# Tuning a minibinder against D,D-heptose 1,7-bisphosphate phosphatase

The starting design is a 74-residue minibinder that lays its first two helices and the following loop against D,D-heptose 1,7-bisphosphate phosphatase from Bacteroidota. Every structure and binding effect described here is a computational prediction, not a measurement.

Target sequence: MSLRPCLFLDRDGVVNHDPGDYTKNLSEFTILPTVMEALTLAKEAGFEVVLITNQGGLAKGLYTHEDVADIHAHLARVCEENGTPILDIFYSPHHPSTGKSLSRKPGSLMVERACAKHQLDPDRSWMVGDKQRDLDAASPVGVRGVLIEPNAPLLDAVNFILDTCS

Starting binder: SKQRIVVKVRMALFQLDPDFDKLMMDRVVVIPYDEEEVKKYKPKVRKILKEKLGLDLSDEEVEDITLYVLGLKQ

In silico complex, binder last:
């Protein structure tokens, strides 16, 4: 079986609105404009979609794994209804204040795990993030990155990726 | 590069070793490290280096890579 290309996405500031604070539960979670259209374009181009997100509020006791699961179940339902299912979501519960973990970006462990478990091709894959640590988490694996401003249109980044791949 | 070798070994371990996934995802690095983890993973790392990457390295080199693979060395 051949390895598949993947669009790796940060969550906060890329998929959902980042107000500069933690998104603690579903009532604080708002999907950004252009995200569903961007996912449609990525799927039509043959990309799988995987989310890679730091959720350090877990370590700080600001919300629970059940809160995160509620958010991710909602996002999965919306993406499914759009015809663009998300392949998987990886999150790190760690925060530097409680210790160092390779699973927290810029550590590359979540991207490594995703590629191994889903037979994804790093050389044909891209990470879109709003922080340099997102790109730094992807680079050691061989996954190229696009850095966007927080809350910027995901569609613009996907168009850039597709133009670069053509 | 050494970083790319380490990443490839970890990706292989995620597929081959069911204990590795939980170990690495839960891991918070504290020094000193558990020498028994190095003993457990060093022969697995050596096998992957030889069989998947074509690298037949010295015992010292394999131990060093094992420390990086386990996130115990930077």

Binder helix 1 runs from target P140 and V141 across a target helix bearing L109, E112, R113 and A116. Binder R10 forms a salt bridge with target E112, while D21, in binder helix 2, pairs with target R113. The binder loop then follows target G99 to S101, making backbone hydrogen bonds. Each round applies its swaps to the running best, and all swaps are in the binder.

## Round 1: V7M and F14P

In helix 1, V7 sits against target E112, P140 and V141, and F14 covers target L109, E112 and R113. In this mutant, predicted binding is greatly diminished, so the starting design stays.

No reliable bound arrangement emerges. Proline removes an aromatic surface and tends to break helices, making it a likely culprit, though methionine could also crowd position 7.

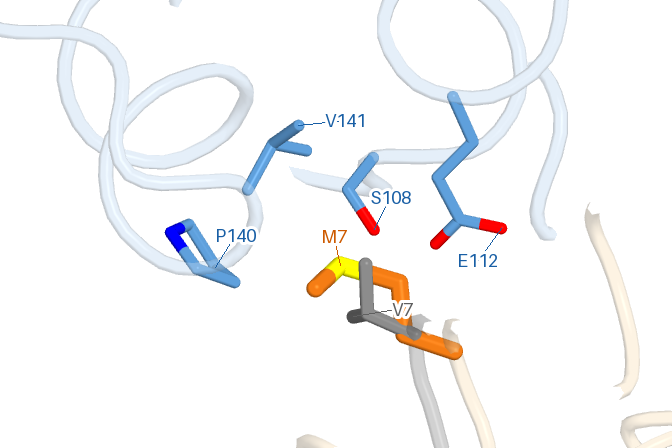
V7M near target S108, E112, P140 and V141, with the old side chain gray, the new one orange and target residues blue. The close-ups each come from a single predicted structure, whose polar contacts are dashed; the text counts only contacts that most of the models share.

## Round 2: Q3E and R4L

Early in helix 1, Q3 rests on target P140 and R4 hydrogen-bonds to that proline's backbone. Relative to the running best, predicted binding is about unchanged, and the swaps are dropped.

E3 still meets P140, while L4 only grazes it. The arginine's hydrogen bond appears dispensable here.

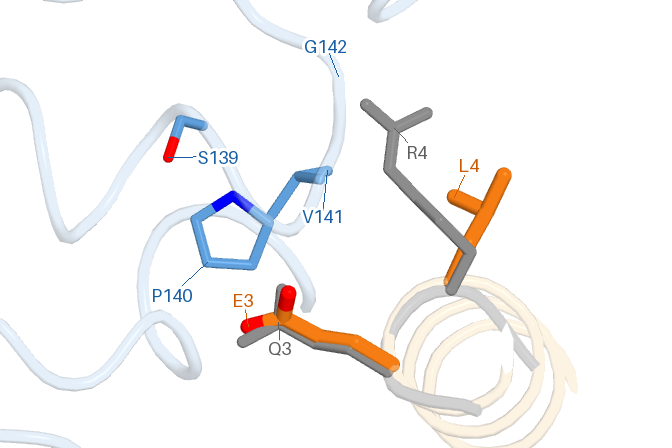
R4L and Q3E beside target S139 to G142.

## Round 3: Q3M and M11K

Q3 contacts target P140, and M11, midway along helix 1, lies against target E112 and C115. In this binder, the pair sharply reduces predicted binding and is discarded.

The variant cannot be placed on the target with confidence. Lysine might seem a partner for E112, but burying its charge where methionine sat probably costs more than it returns.

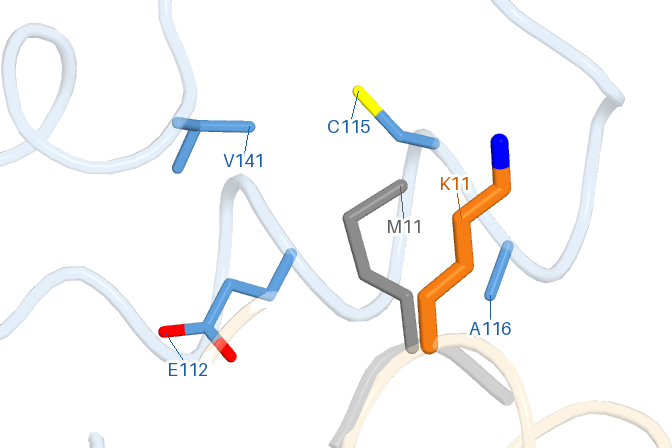
M11K with target E112, C115, A116 and V141.

## Round 4: V7A and M25K

V7 touches target E112, P140 and V141. M25, in helix 2, contacts target S103, L109 and R113, and its backbone hydrogen-bonds to target H94. These swaps yield a binder predicted to grip much more firmly, and it becomes the running best.

A7 keeps E112 and P140, while K25 keeps only R113. Binder M11 trades target C115 for V141, F14 gains target A116, and R27 loses its backbone bond to target S101. A smaller residue at 7 may let helix 1 settle better, but neither swap is tested alone.

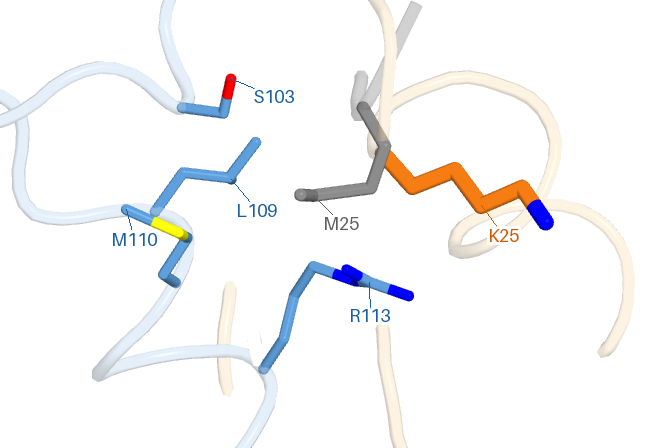
M25K with target S103, L109, M110 and R113.

## Round 5: D21A and D26E

D21 makes the salt bridge to target R113, and the backbone of loop residue D26 hydrogen-bonds to target H94. The binder carrying both swaps is predicted to underperform the running best and is set aside.

A21 has no lasting target contact, E26 touches H94 without the hydrogen bond, and binder K25 leaves R113. Removing that arginine's acidic partner is the likeliest cost.

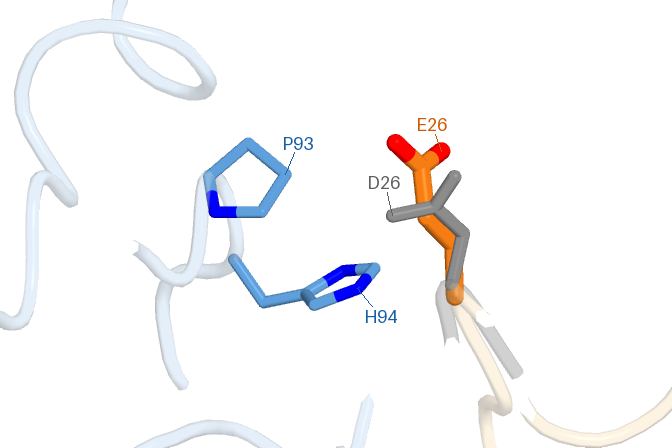
D26E beside target P93 and H94.

## Round 6: Q3K and M11I

Q3 now only brushes target P140, while M11 lies against target E112 and V141. If we introduce these swaps, we see tighter predicted binding, so both carry forward.

K3 rests more fully on P140, and I11 contacts target E112 and A116. Isoleucine keeps position 11 hydrophobic in a more compact shape, which may suit this surface, though the lysine could contribute as much.

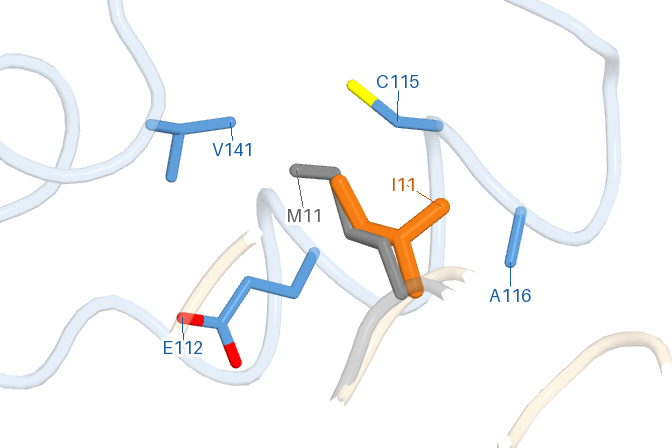
M11I with target E112, C115, A116 and V141.

## Round 7: V28F and Y68R

Loop residue V28 sits on target G99, while Y68, in helix 4, has no persistent target contact. The mutant's predicted binding is diminished, and the running best stands.

F28 spreads over target H94, G99, K100 and S101, and R68 stays off the interface. The broader contact does not explain the decline, which cannot be assigned to either swap.

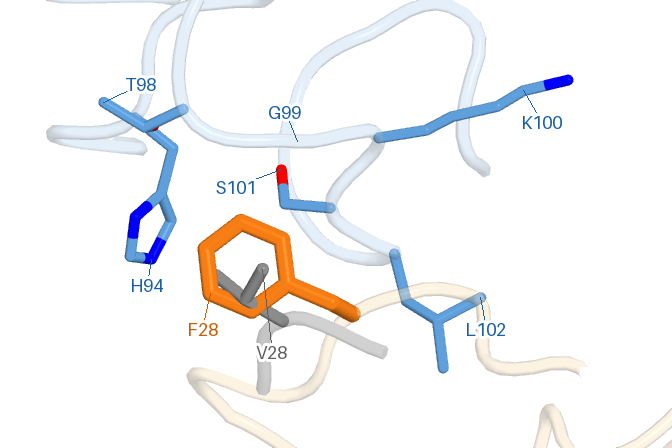
V28F with target H94 and T98 to L102.

## Round 8: R4M and Q74M

R4 currently touches target G142, and the C-terminal Q74 touches target K100. Against the running best, computed binding holds about level, so neither swap is kept.

M4 contacts target P140, and M74 reaches target K100 and L102, but binder R27 loses a backbone hydrogen bond with L102. The added nonpolar contact may simply offset that loss.

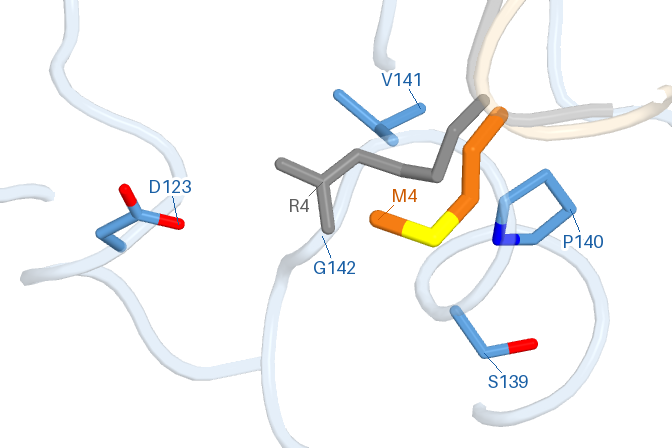
R4M with target D123 and S139 to G142.

## Round 9: A7L, R10K and D26N

A7 sits against target E112 and V141, R10 pairs with E112, and D26 skims target P93 and H94. Together the swaps greatly reduce predicted binding and are dropped.

Each new residue keeps its predecessor's contacts, including the salt bridge. Binder V29 gains target L102, but K3 loses target P140 and F14 loses E112. Leucine may be wedging helix 1 outward, although the other swaps could share the blame.

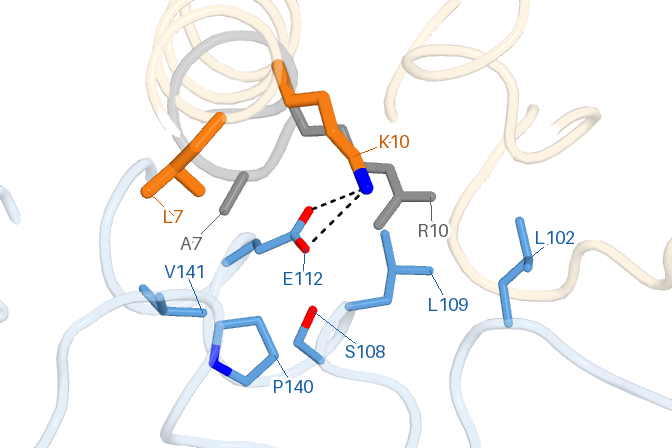
R10K and A7L with target residues including L109, E112, P140 and V141.

## Round 10: V28F, I31P and E35P

V28 contacts target G99. Neither I31 in the loop nor E35 in helix 3 engages the target steadily. This combination yields a binder expected to grip more firmly, and it becomes the running best.

F28 covers target G99, K100 and S101, binder D26 gains a hydrogen bond to target H94, and V29 gains target L102. The prolines stay off the interface but may stiffen the backbone in a useful shape. Since V28F also appears in the round 7 setback, its value seems to depend on its company.

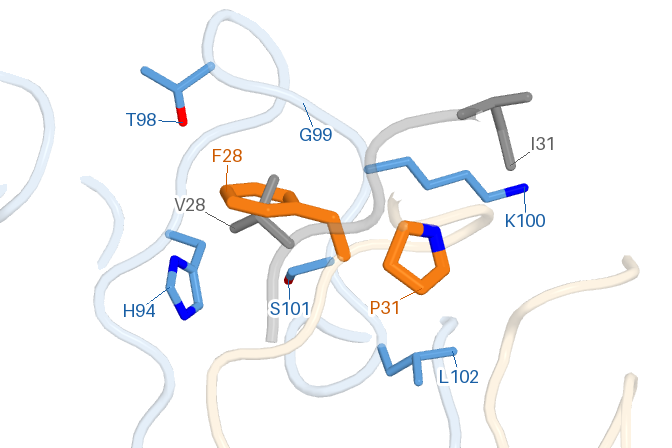
V28F and I31P with target H94 and T98 to L102.

## Round 11: Y33P and L57F

Both are loop positions without sustained target contact. With these swaps, the binder is predicted to underperform the running best, which stays.

Neither replacement engages the target, so contacts offer no explanation. A disturbance of the binder's own fold is possible.

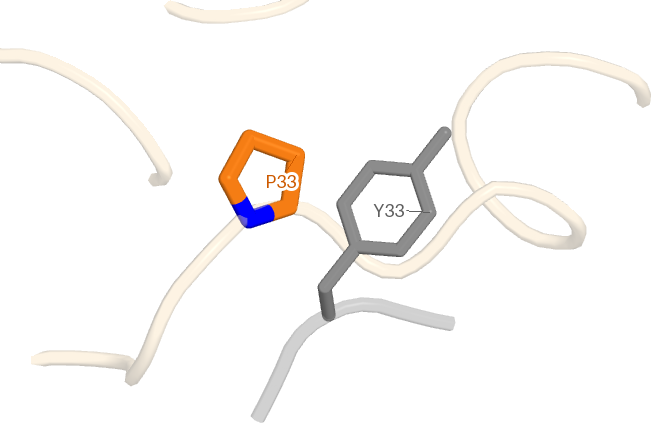
Y33P, with no target residue close enough to draw.

## Round 12: K2I and Y68R

K2 in helix 1 and Y68 in helix 4 both lie outside the interface. Introducing the swaps gives roughly steady predicted binding, and they are not retained.

The new residues also stay clear, though binder F28 loses target S101. Y68R looks tolerable here, which cautions against blaming it alone for round 7.

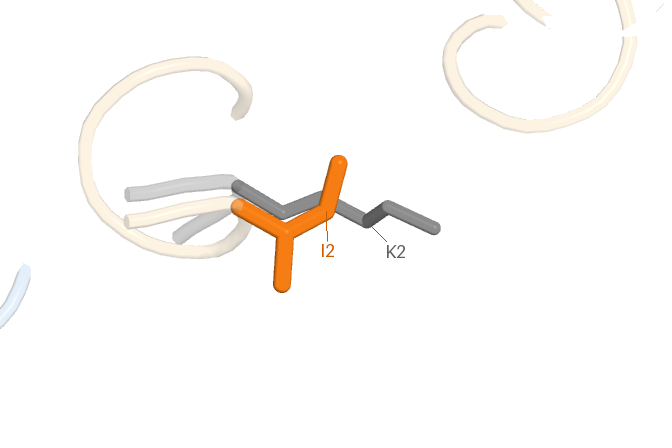
K2I, with no target residue within drawing range.

## Round 13: K22D and K39R

K22 in helix 2 and K39 in helix 3 have no regular target partner. Predicted binding is essentially preserved in this mutant, and the running best is unchanged.

Neither new side chain finds a partner, although binder F28 picks up target H94. Even a charge reversal seems tolerated at position 22, right next to the salt-bridging D21.

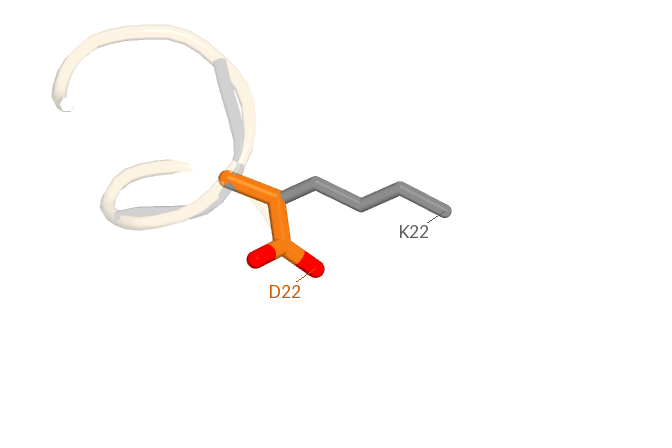
K22D, with no target residue near enough to show.

## Round 14: R4V and Q15K

R4 now forms a salt bridge with target D123 and touches target P140 and G142. Q15, in helix 1, rests on target A116 and hydrogen-bonds to its backbone. Relative to the running best, modelled binding stays about the same, so the swaps are left behind.

V4 retains P140 and K15 retains A116, without the polar bonds. Binder A7 gains P140, I11 loses target C115, and D26 loses its bond to target H94. These polar links may add little because water competes for them.

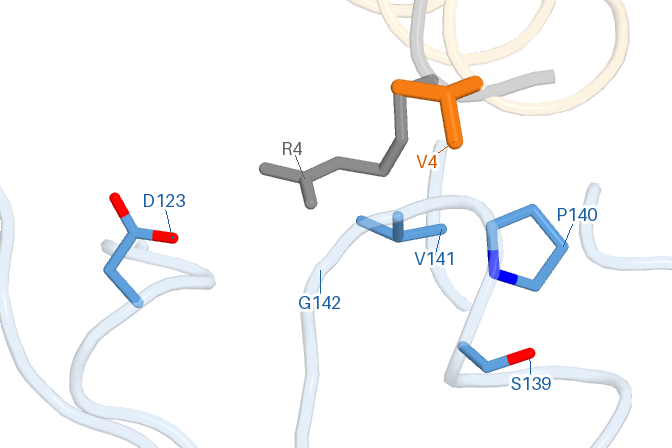
R4V with target D123 and S139 to G142.

## Round 15: V30P and L72V

Neither loop residue holds a steady contact with the target. In this binder, the pair boosts predicted binding and carries forward.

P30 and V72 also stay off the target. Binder K25 gains a backbone hydrogen bond to target S103, while R27 loses its contact and backbone bond with target L102, and F28 leaves target S101. Proline may favor a suitable loop shape, but the contacts do not clearly explain the gain, and L72V may contribute.

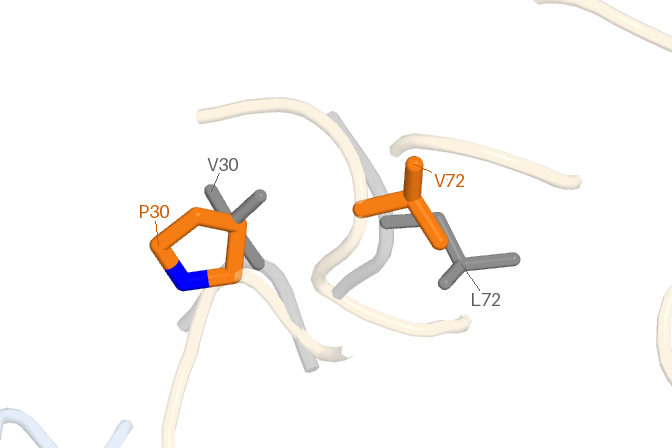
V30P and L72V, with no target residue close enough to draw.

## Round 16: R10W, F14E and K25F

R10 pairs with target E112, and F14 covers target L109, E112, R113 and A116. K25 bonds to target S103 through its backbone and lies against R113 despite their like charges. The swaps yield a binder predicted to grip far less firmly, and it is discarded.

No dependable bound structure results. Losing the salt bridge while putting an acid beside L109 and E112 plausibly outweighs any relief of repulsion at position 25.

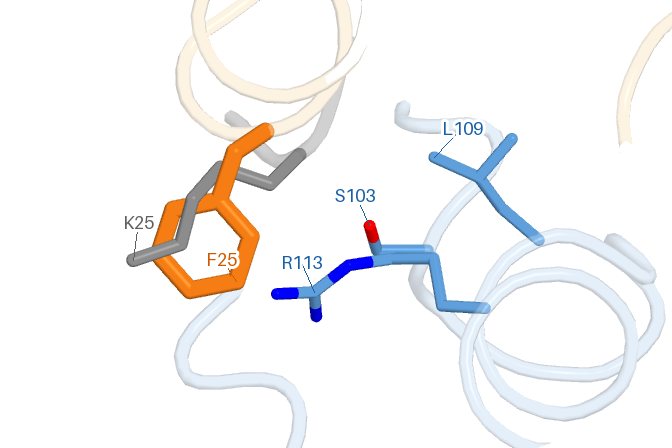
K25F, laid onto the earlier design's pose, with target S103, L109 and R113.

## Round 17: A7E, D21N and F28N

A7 touches target E112 and V141, D21 pairs with target R113, and F28 lies over target T98 and G99. This variant is predicted to fall far short of the running best and is dropped.

E7 hydrogen-bonds to target S108 and touches target P140, but sits against the similarly charged E112. N21 loses the salt bridge, and N28 only grazes target K100. Binder R4, I11 and K25 also lose target V141, C115 and R113, respectively. Repulsion, lost charge pairing and lost aromatic contact could all contribute.

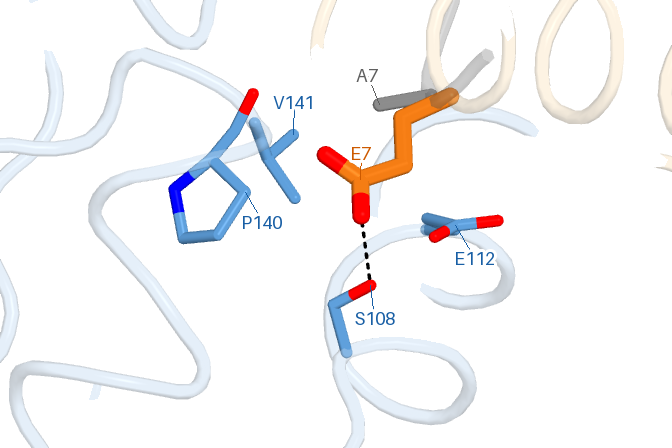
A7E with target S108, E112, P140 and V141.

## The resulting design

The overall best is the round 15 design, carrying Q3K, V7A, M11I, M25K, V28F, V30P, I31P, E35P and L72V. It is predicted to bind far better than the start, with a confidently modelled interface.

Final binder: SKKRIVAKVRIALFQLDPDFDKLMKDRFVPPPYDPEEVKKYKPKVRKILKEKLGLDLSDEEVEDITLYVLGVKQ

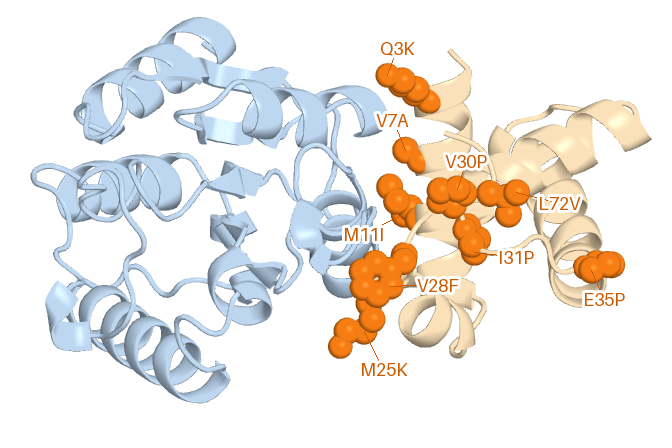
The whole final complex, with the target pale blue, the binder pale orange and side chains that differ from the start as orange spheres.

## What this target wants

Because the swaps come in groups, preferences at single positions are inferences. On binder helix 1, the predictions favor a small residue at 7, a hydrophobic one such as isoleucine at 11, and phenylalanine at 14, together covering target L109, E112, C115, A116 and V141. They also favor keeping binder R10 opposite target E112 and D21 opposite target R113, supported by K3 on target P140 and M24 on target L109.

In the binder loop, the favored design has F28 over target G99, a backbone bond from V29 to target K100, and prolines at 30 and 31. Positions 4 and 15 look permissive, as do 2, 22 and 39 outside the interface.

The predictions disfavor combinations that put bulk or negative charge at 7, lysine at 11, or proline or an acid at 14, along with those that remove the acid at 21. Nor do they reward proline everywhere, since Y33P with L57F lowers predicted binding from outside the interface.